# Shaping a minibinder for a response regulator receiver domain

The surface this binder covers lies mainly along two target helices, where small and nonpolar side chains are bordered by charged ones. The target is a response regulator receiver domain-containing protein from Sphaerotilaceae, and the binder is a helical minibinder of 76 residues. Every structure and effect on binding described here comes from computation, not experiment.

Target sequence: MKVVVVEDSPLVRKHLLAALKEQPFLSVVGIAATEAEALCTVGLTRPHVVVLDLALASGSGLEVLRKLRMAGFGGTILVLSNREAEIYAPLCVQNGANAFYDKGREFERFLTDLNMLAEAPRLAASRPMTLGSLHLR

Starting binder: PSFSFSPEGEEEFFRLLEEEAERSARAFKEDNLEEFVRALAEVQRLFDEAEDLDEEKRQYFISLGLRLLRRALERQ

Predicted structure:
Amino acid sequence: MKVVVVEDSPLVRKHLLAALKEQPFLSVVGIAATEAEALCTVGLTRPHVVVLDLALASGSGLEVLRKLRMAGFGGTILVLSNREAEIYAPLCVQNGANAFYDKGREFERFLTDLNMLAEAPRLAASRPMTLGSLHLR
Amino acid sequence: PSFSFSPEGEEEFFRLLEEEAERSARAFKEDNLEEFVRALAEVQRLFDEAEDLDEEKRQYFISLGLRLLRRALERQ
């Protein structure tokens, strides 16, 4: 399963990539730190899943999310963010995110759900689904 | 066009990547999503037409395209 990570924090990126490297059925095919890089990286690598941080140094993760869907990206978008879920999770879902995870409290649930997607790729490709997170729907 | 792995084929592939990277950067600066997507689709087509490109070379050219985009964005 091909994954693109959109994250501009070097420390967070390093931690996330180390955790994803332990997942046997996925491959990180691209990393982006800015809005322009995210859009191009997704277009060039054609991932199944995008892991998206809302807080980007040069741009907005909400804009990345919106533009990916407007450009016709049909894959899974998982938001992993420090932003307040009560406020931002509905905004992300309205803009086409499949799930929202709190980076500090839900990181292990995020990894569990991502690994389940990697083991059942036809579920990841066809429609939004409940991944054990109550942030969807 | 179909691309070979000859020095001439790789040089033409690079030139086309650079051209589309500059178009993408201009479109992004102008907040023109339609033109940005069009330039990206052209790059996608270049990679699709080079389907005999091995995975190592494919990743090399993807990385190169992203570096060209970064440079083009910085030139304003």

Each round makes replacements in the baseline, the best design so far. Residues belong to the binder unless marked as the target's.

## Round 1

Q: Leu66Val and Leu69Tyr replace two leucines that rest on target Cys40, with Leu69 also meeting target Ala36. Which way, if any, does predicted binding move?

A: Downward, so the baseline stays. The variant cannot be placed reliably on the target, and this round alone cannot assign the loss to either replacement.

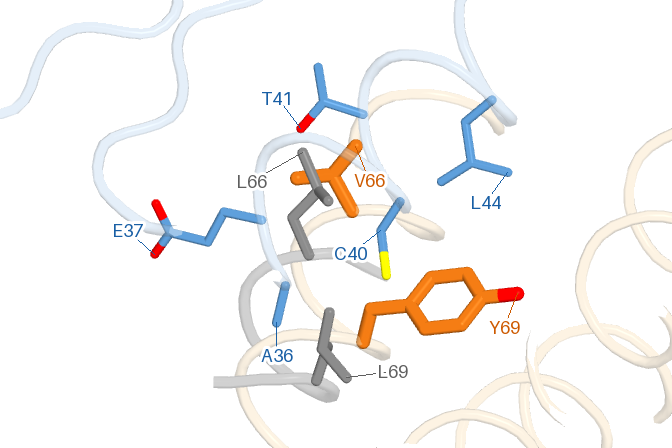
Leu66Val and Leu69Tyr near target Ala36, Glu37 and Cys40, with old side chains gray, new ones orange and target residues blue. In every panel, a dashed line is a polar contact in that particular model; only those that persist from model to model count as bonds in the text.

## Round 2

Q: Leu66Val alone shortens a side chain lying against target Cys40. The claim is that this makes a better binder: agree or disagree?

A: Agree, it is predicted to bind better and becomes the baseline. Val66 packs against target Glu37, while Phe36 loses touch with target Cys40. The shorter side chain may fit more comfortably here, and Leu69Tyr now appears responsible for the previous loss.

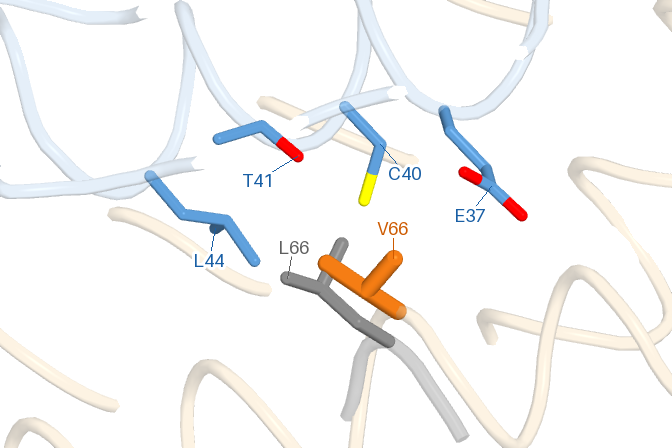
Leu66Val beside target Glu37 and Cys40.

## Round 3

Q: Leu40 covers target Cys40, Gly43 and Leu44, and Gln44 hydrogen-bonds to the backbone of target Gly43. With Leu40Val and Gln44Asn, would binding suffer?

A: No, modelled binding improves, and both are carried forward. Val40 still covers target Gly43 and Leu44, while Asn44 keeps the hydrogen bond and meets target Leu44. Phe36 regains target Cys40, and Phe47 eases off target Leu44. Shorter side chains may let the helices sit closer, though neither replacement can be credited alone.

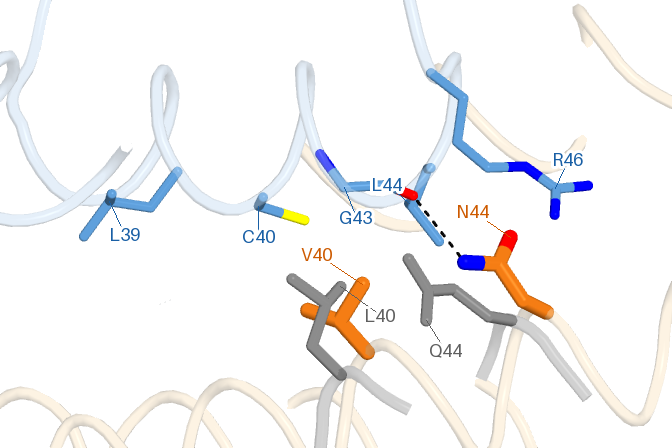
Leu40Val and Gln44Asn around target Cys40, Gly43 and Leu44.

## Round 4

Q: Phe36 lies on target Leu39 and Cys40, Phe47 grazes target Leu44, and Ile62 contacts target Leu44 and Thr45. Do Phe36Ile, Phe47Met and Ile62Ala together favour binding or disfavour it?

A: They disfavour it in the prediction and are dropped. Ile36 only brushes target Cys40, Met47 stays marginal, and Ala62 loses target Thr45. Thinner packing probably outweighs the gains elsewhere, which include a salt bridge from Glu55 to target Lys2.

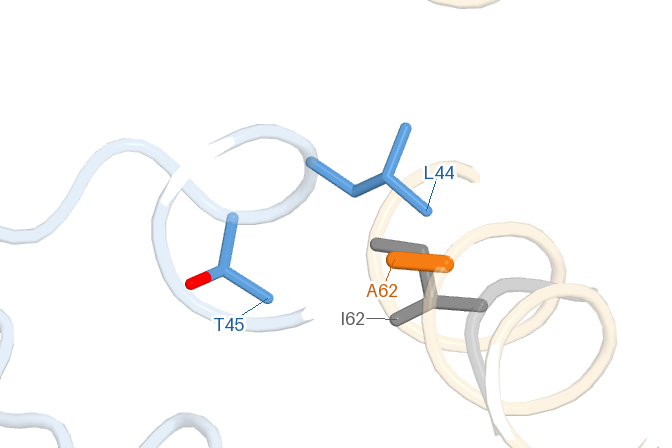
Ile62Ala next to target Leu44 and Thr45.

## Round 5

Q: Phe36Arg, Val37Trp and Phe47Gln replace the ring on target Leu39 and Cys40, the valine on target Ala71 and the ring skimming target Leu44. Is this an improvement?

A: No, it is a large predicted regression and is discarded. No trustworthy bound arrangement emerges. A charge on a nonpolar patch or a bulky tryptophan could each be responsible.

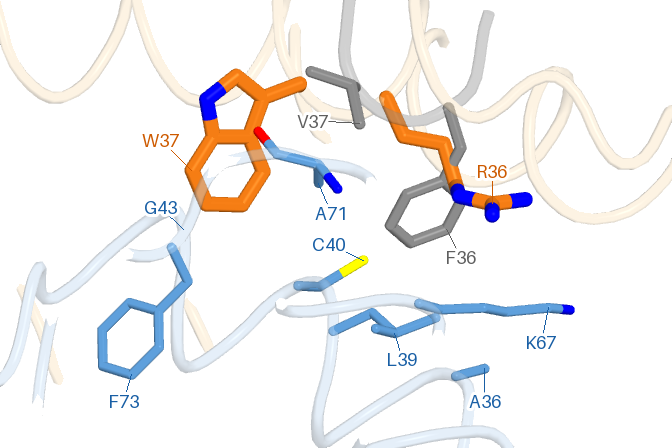
Phe36Arg and Val37Trp near target Leu39, Cys40 and Ala71.

## Round 6

Q: Phe28 rests on target Glu35 and Ala36, Asn44 hydrogen-bonds to target Gly43, and Phe47 grazes target Leu44. Where do Phe28Met, Asn44Phe and Phe47Val send predicted binding?

A: Steeply downward, so the baseline stands. The binder's placement is uncertain, but a phenylalanine side chain cannot supply asparagine's hydrogen bond, which may contribute.

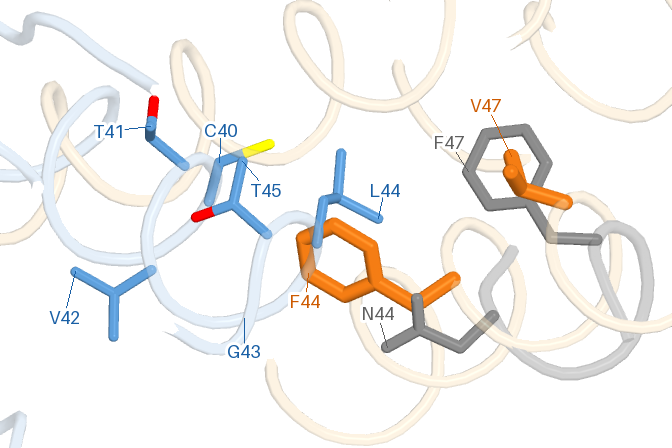
Asn44Phe and Phe47Val, laid onto the earlier design's pose, near target Gly43 and Leu44.

## Round 7

Q: Phe36Trp enlarges the ring on target Leu39 and Cys40, and Ile62Tyr enlarges the side chain on target Leu44 and Thr45. Would you agree that this variant binds better?

A: Disagree; it is predicted to bind far worse and is set aside. There is no dependable model of its contacts, though crowding at either position is plausible.

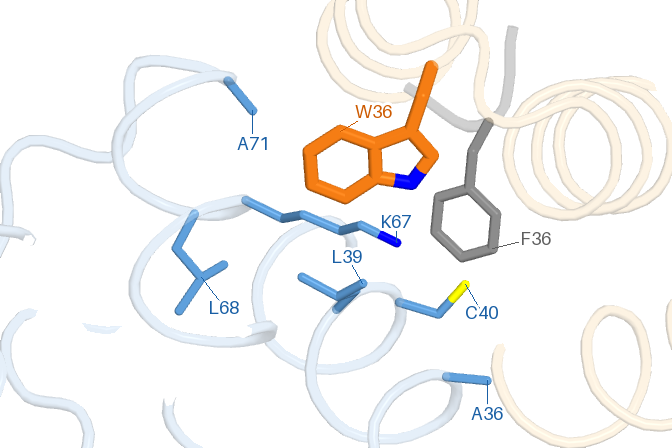
Phe36Trp among target Leu39, Cys40 and Lys67.

## Round 8

Q: Val37 touches target Ala71, Val43 touches target Leu44, and Arg70 forms a salt bridge with target Glu37. Would binding suffer with Val37Met, Val43Trp and Arg70Tyr?

A: Yes, computed binding suffers badly, and none is kept. Met37 holds target Ala71 and Trp43 spans target Cys40 and Leu44, but Tyr70 scarcely reaches target Glu37. Losing the charge pair is a likely cost, although the added bulk may also hurt.

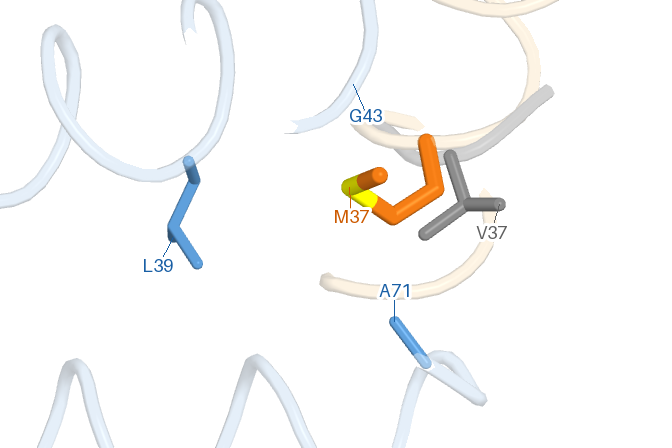
Val37Met near target Leu39, Gly43 and Ala71.

## Round 9

Q: Leu33 nestles against target Lys67 and Met70, and Arg70 pairs with target Glu37. Is binding favoured or disfavoured by Leu33Lys with Arg70Phe?

A: Strongly disfavoured in the model, leaving the baseline unchanged. No convincing complex is found. Lys33 might repel target Lys67, and Phe70 cannot form a salt bridge, but their effects cannot be separated.

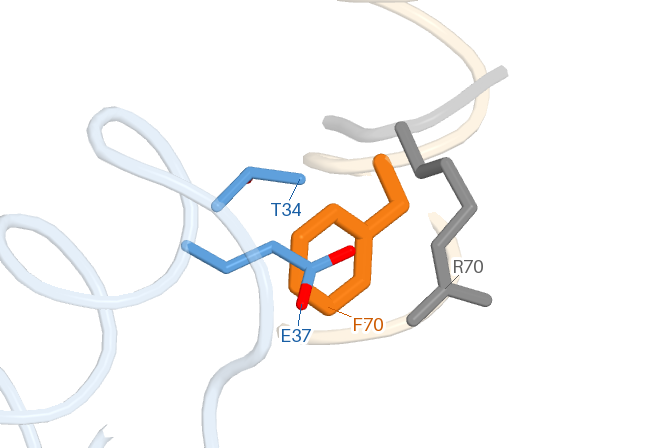
Arg70Phe, laid onto the earlier design's pose, beside target Thr34 and Glu37.

## Round 10

Q: Asp48Asn neutralises a side chain that only brushes target Arg46 in the baseline. Does it represent an improvement?

A: No; predicted binding is about the same, so Asp48 stays. Asn48 makes no lasting target contact, suggesting that the charge here contributes little.

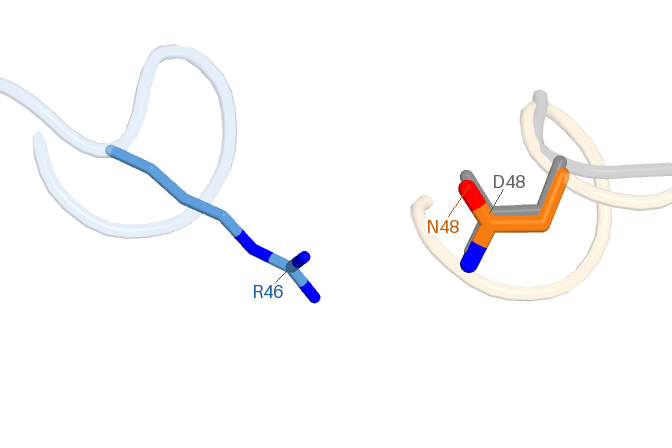
Asp48Asn beside target Arg46.

## Round 11

Q: Val37Gly removes the side chain on target Ala71, and Arg70Gln replaces the salt-bridge partner of target Glu37. In which direction, if any, does binding change?

A: Downward: modelled binding deteriorates, and the pair is dropped. Gly37 has no stable contact, and Gln70 touches target Glu37 without pairing charges. Either loss could matter, as could glycine's tendency to loosen helices.

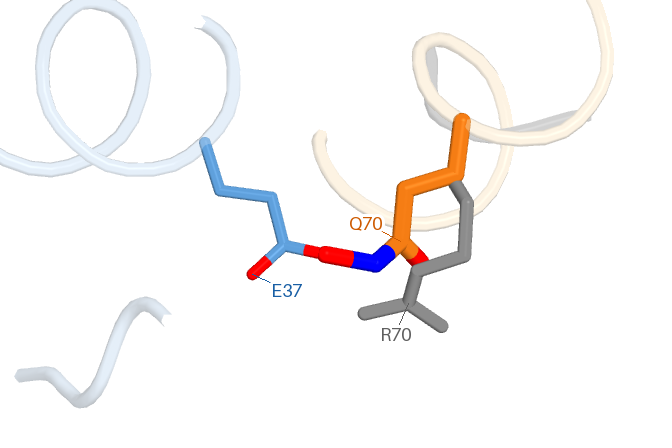
Arg70Gln next to target Glu37.

## Round 12

Q: Phe28Leu replaces the ring on target Glu35 and Ala36, and Arg70Lys shortens the side chain bridging to target Glu37. Agree or disagree that this makes a better binder?

A: Disagree; predicted binding is far worse, and the baseline holds. Leu28 retains only target Ala36, and Lys70 hardly meets target Glu37. Positive charge alone does not preserve the bridge here, and the missing ring may share the blame.

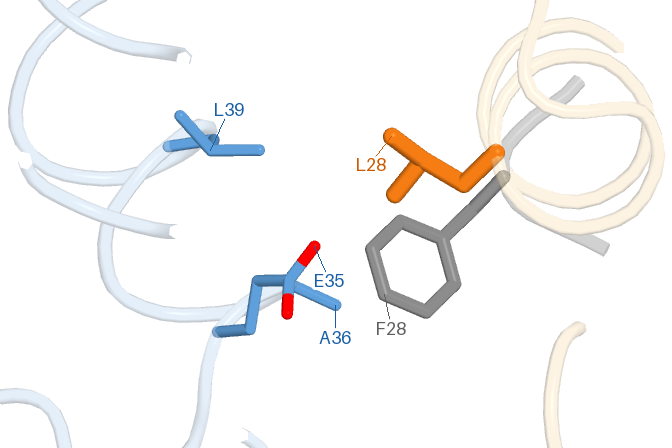
Phe28Leu near target Glu35, Ala36 and Leu39.

## Round 13

Q: Phe28Tyr adds a hydroxyl to the ring lying on target Glu35 and Ala36. Would binding suffer?

A: No, it is expected to hold about steady, and Phe28 is retained. Tyr28 keeps both contacts, though Val37 slips off target Ala71. The shared aromatic ring probably does the packing.

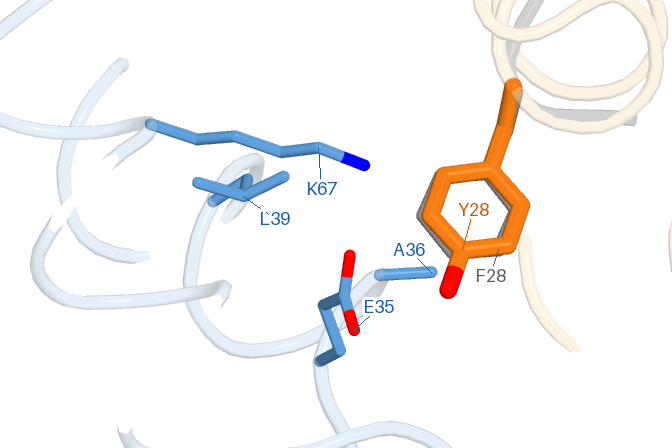
Phe28Tyr near target Glu35, Ala36 and Lys67.

## Round 14

Q: Val40 sits against target Gly43 and Leu44. Does Val40Ile favour binding or disfavour it?

A: Neither, it seems from the prediction, so Val40 remains. Ile40 keeps those contacts and adds target Cys40. The position apparently accepts either branched side chain, and an extra contact need not bring a gain.

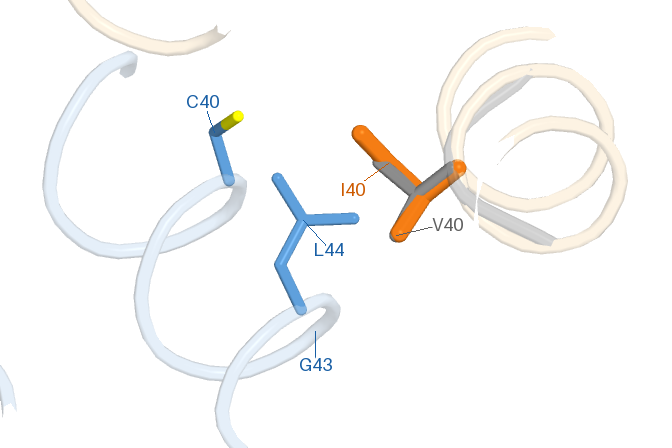
Val40Ile beside target Cys40, Gly43 and Leu44.

## Round 15

Q: Asn44 hydrogen-bonds to the backbone of target Gly43 and leans on target Leu44. Is Asn44Asp an improvement?

A: No, it is a large computed regression, and Asn44 stays. Asp44 trades both contacts for a salt bridge with target Arg46, while Val40 gains target Cys40 and Val37 loses target Ala71. Unlike an amide, a charged aspartate side chain cannot donate a hydrogen bond to a backbone carbonyl, and the new bridge seemingly fails to compensate.

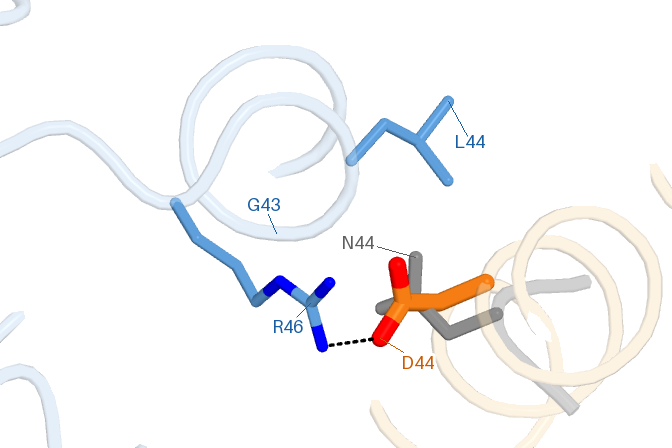
Asn44Asp near target Gly43, Leu44 and Arg46.

## Round 16

Q: Phe14Lys and Glu19Arg in the binder's first helix, and Leu46Ala in its second, replace residues with no sustained target contact. Which way, if any, does predicted binding move?

A: Upward, and all three join the baseline. The new side chains have no sustained target contact either, and Asn44 stops packing against target Leu44. The contacts do not explain this gain.

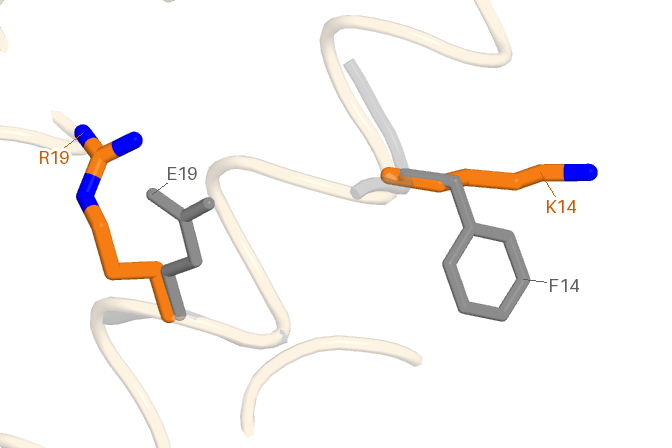
Phe14Lys and Glu19Arg, with no target residue close enough to draw.

## The resulting design

The best design comes from round 16 and carries Phe14Lys, Glu19Arg, Leu40Val, Gln44Asn, Leu46Ala and Leu66Val. It is predicted to bind far better than the start, with a confidently modelled interface.

Final binder: PSFSFSPEGEEEFKRLLEREAERSARAFKEDNLEEFVRAVAEVNRAFDEAEDLDEEKRQYFISLGVRLLRRALERQ

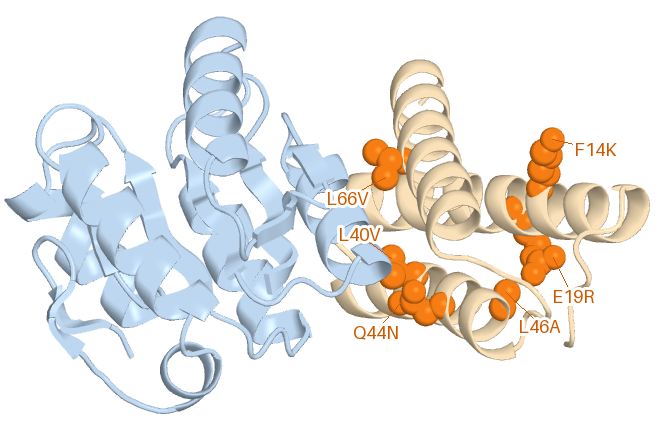
The final complex, with the target pale blue, the binder pale orange and side chains that differ from the start as orange spheres.

## What this target wants from a binder

The predictions favour compact nonpolar side chains along the target helix bearing Cys40, Gly43 and Leu44: valine at binder position 66 and valine or isoleucine at 40, alongside Val43, Ile62 and Leu69. Phe36 covers target Leu39 and Cys40, while Leu33 and Val37 meet the neighbouring target helix. Position 28 accepts phenylalanine or tyrosine.

Among polar contacts, they favour an amide at 44, hydrogen-bonded to the backbone of target Gly43. Arg70, paired with target Glu37, also looks worth keeping, although it is only ever replaced in combination. Asp31 bridges to target Lys67 but is untested, and Asp48 appears dispensable despite its final bridge to target Arg46.

The clearest things to avoid are aspartate at 44 and tyrosine at 69. On the weaker evidence of combined replacements, the predictions also discourage adding bulky rings or charges to the nonpolar face, or paring its side chains down to alanine or glycine.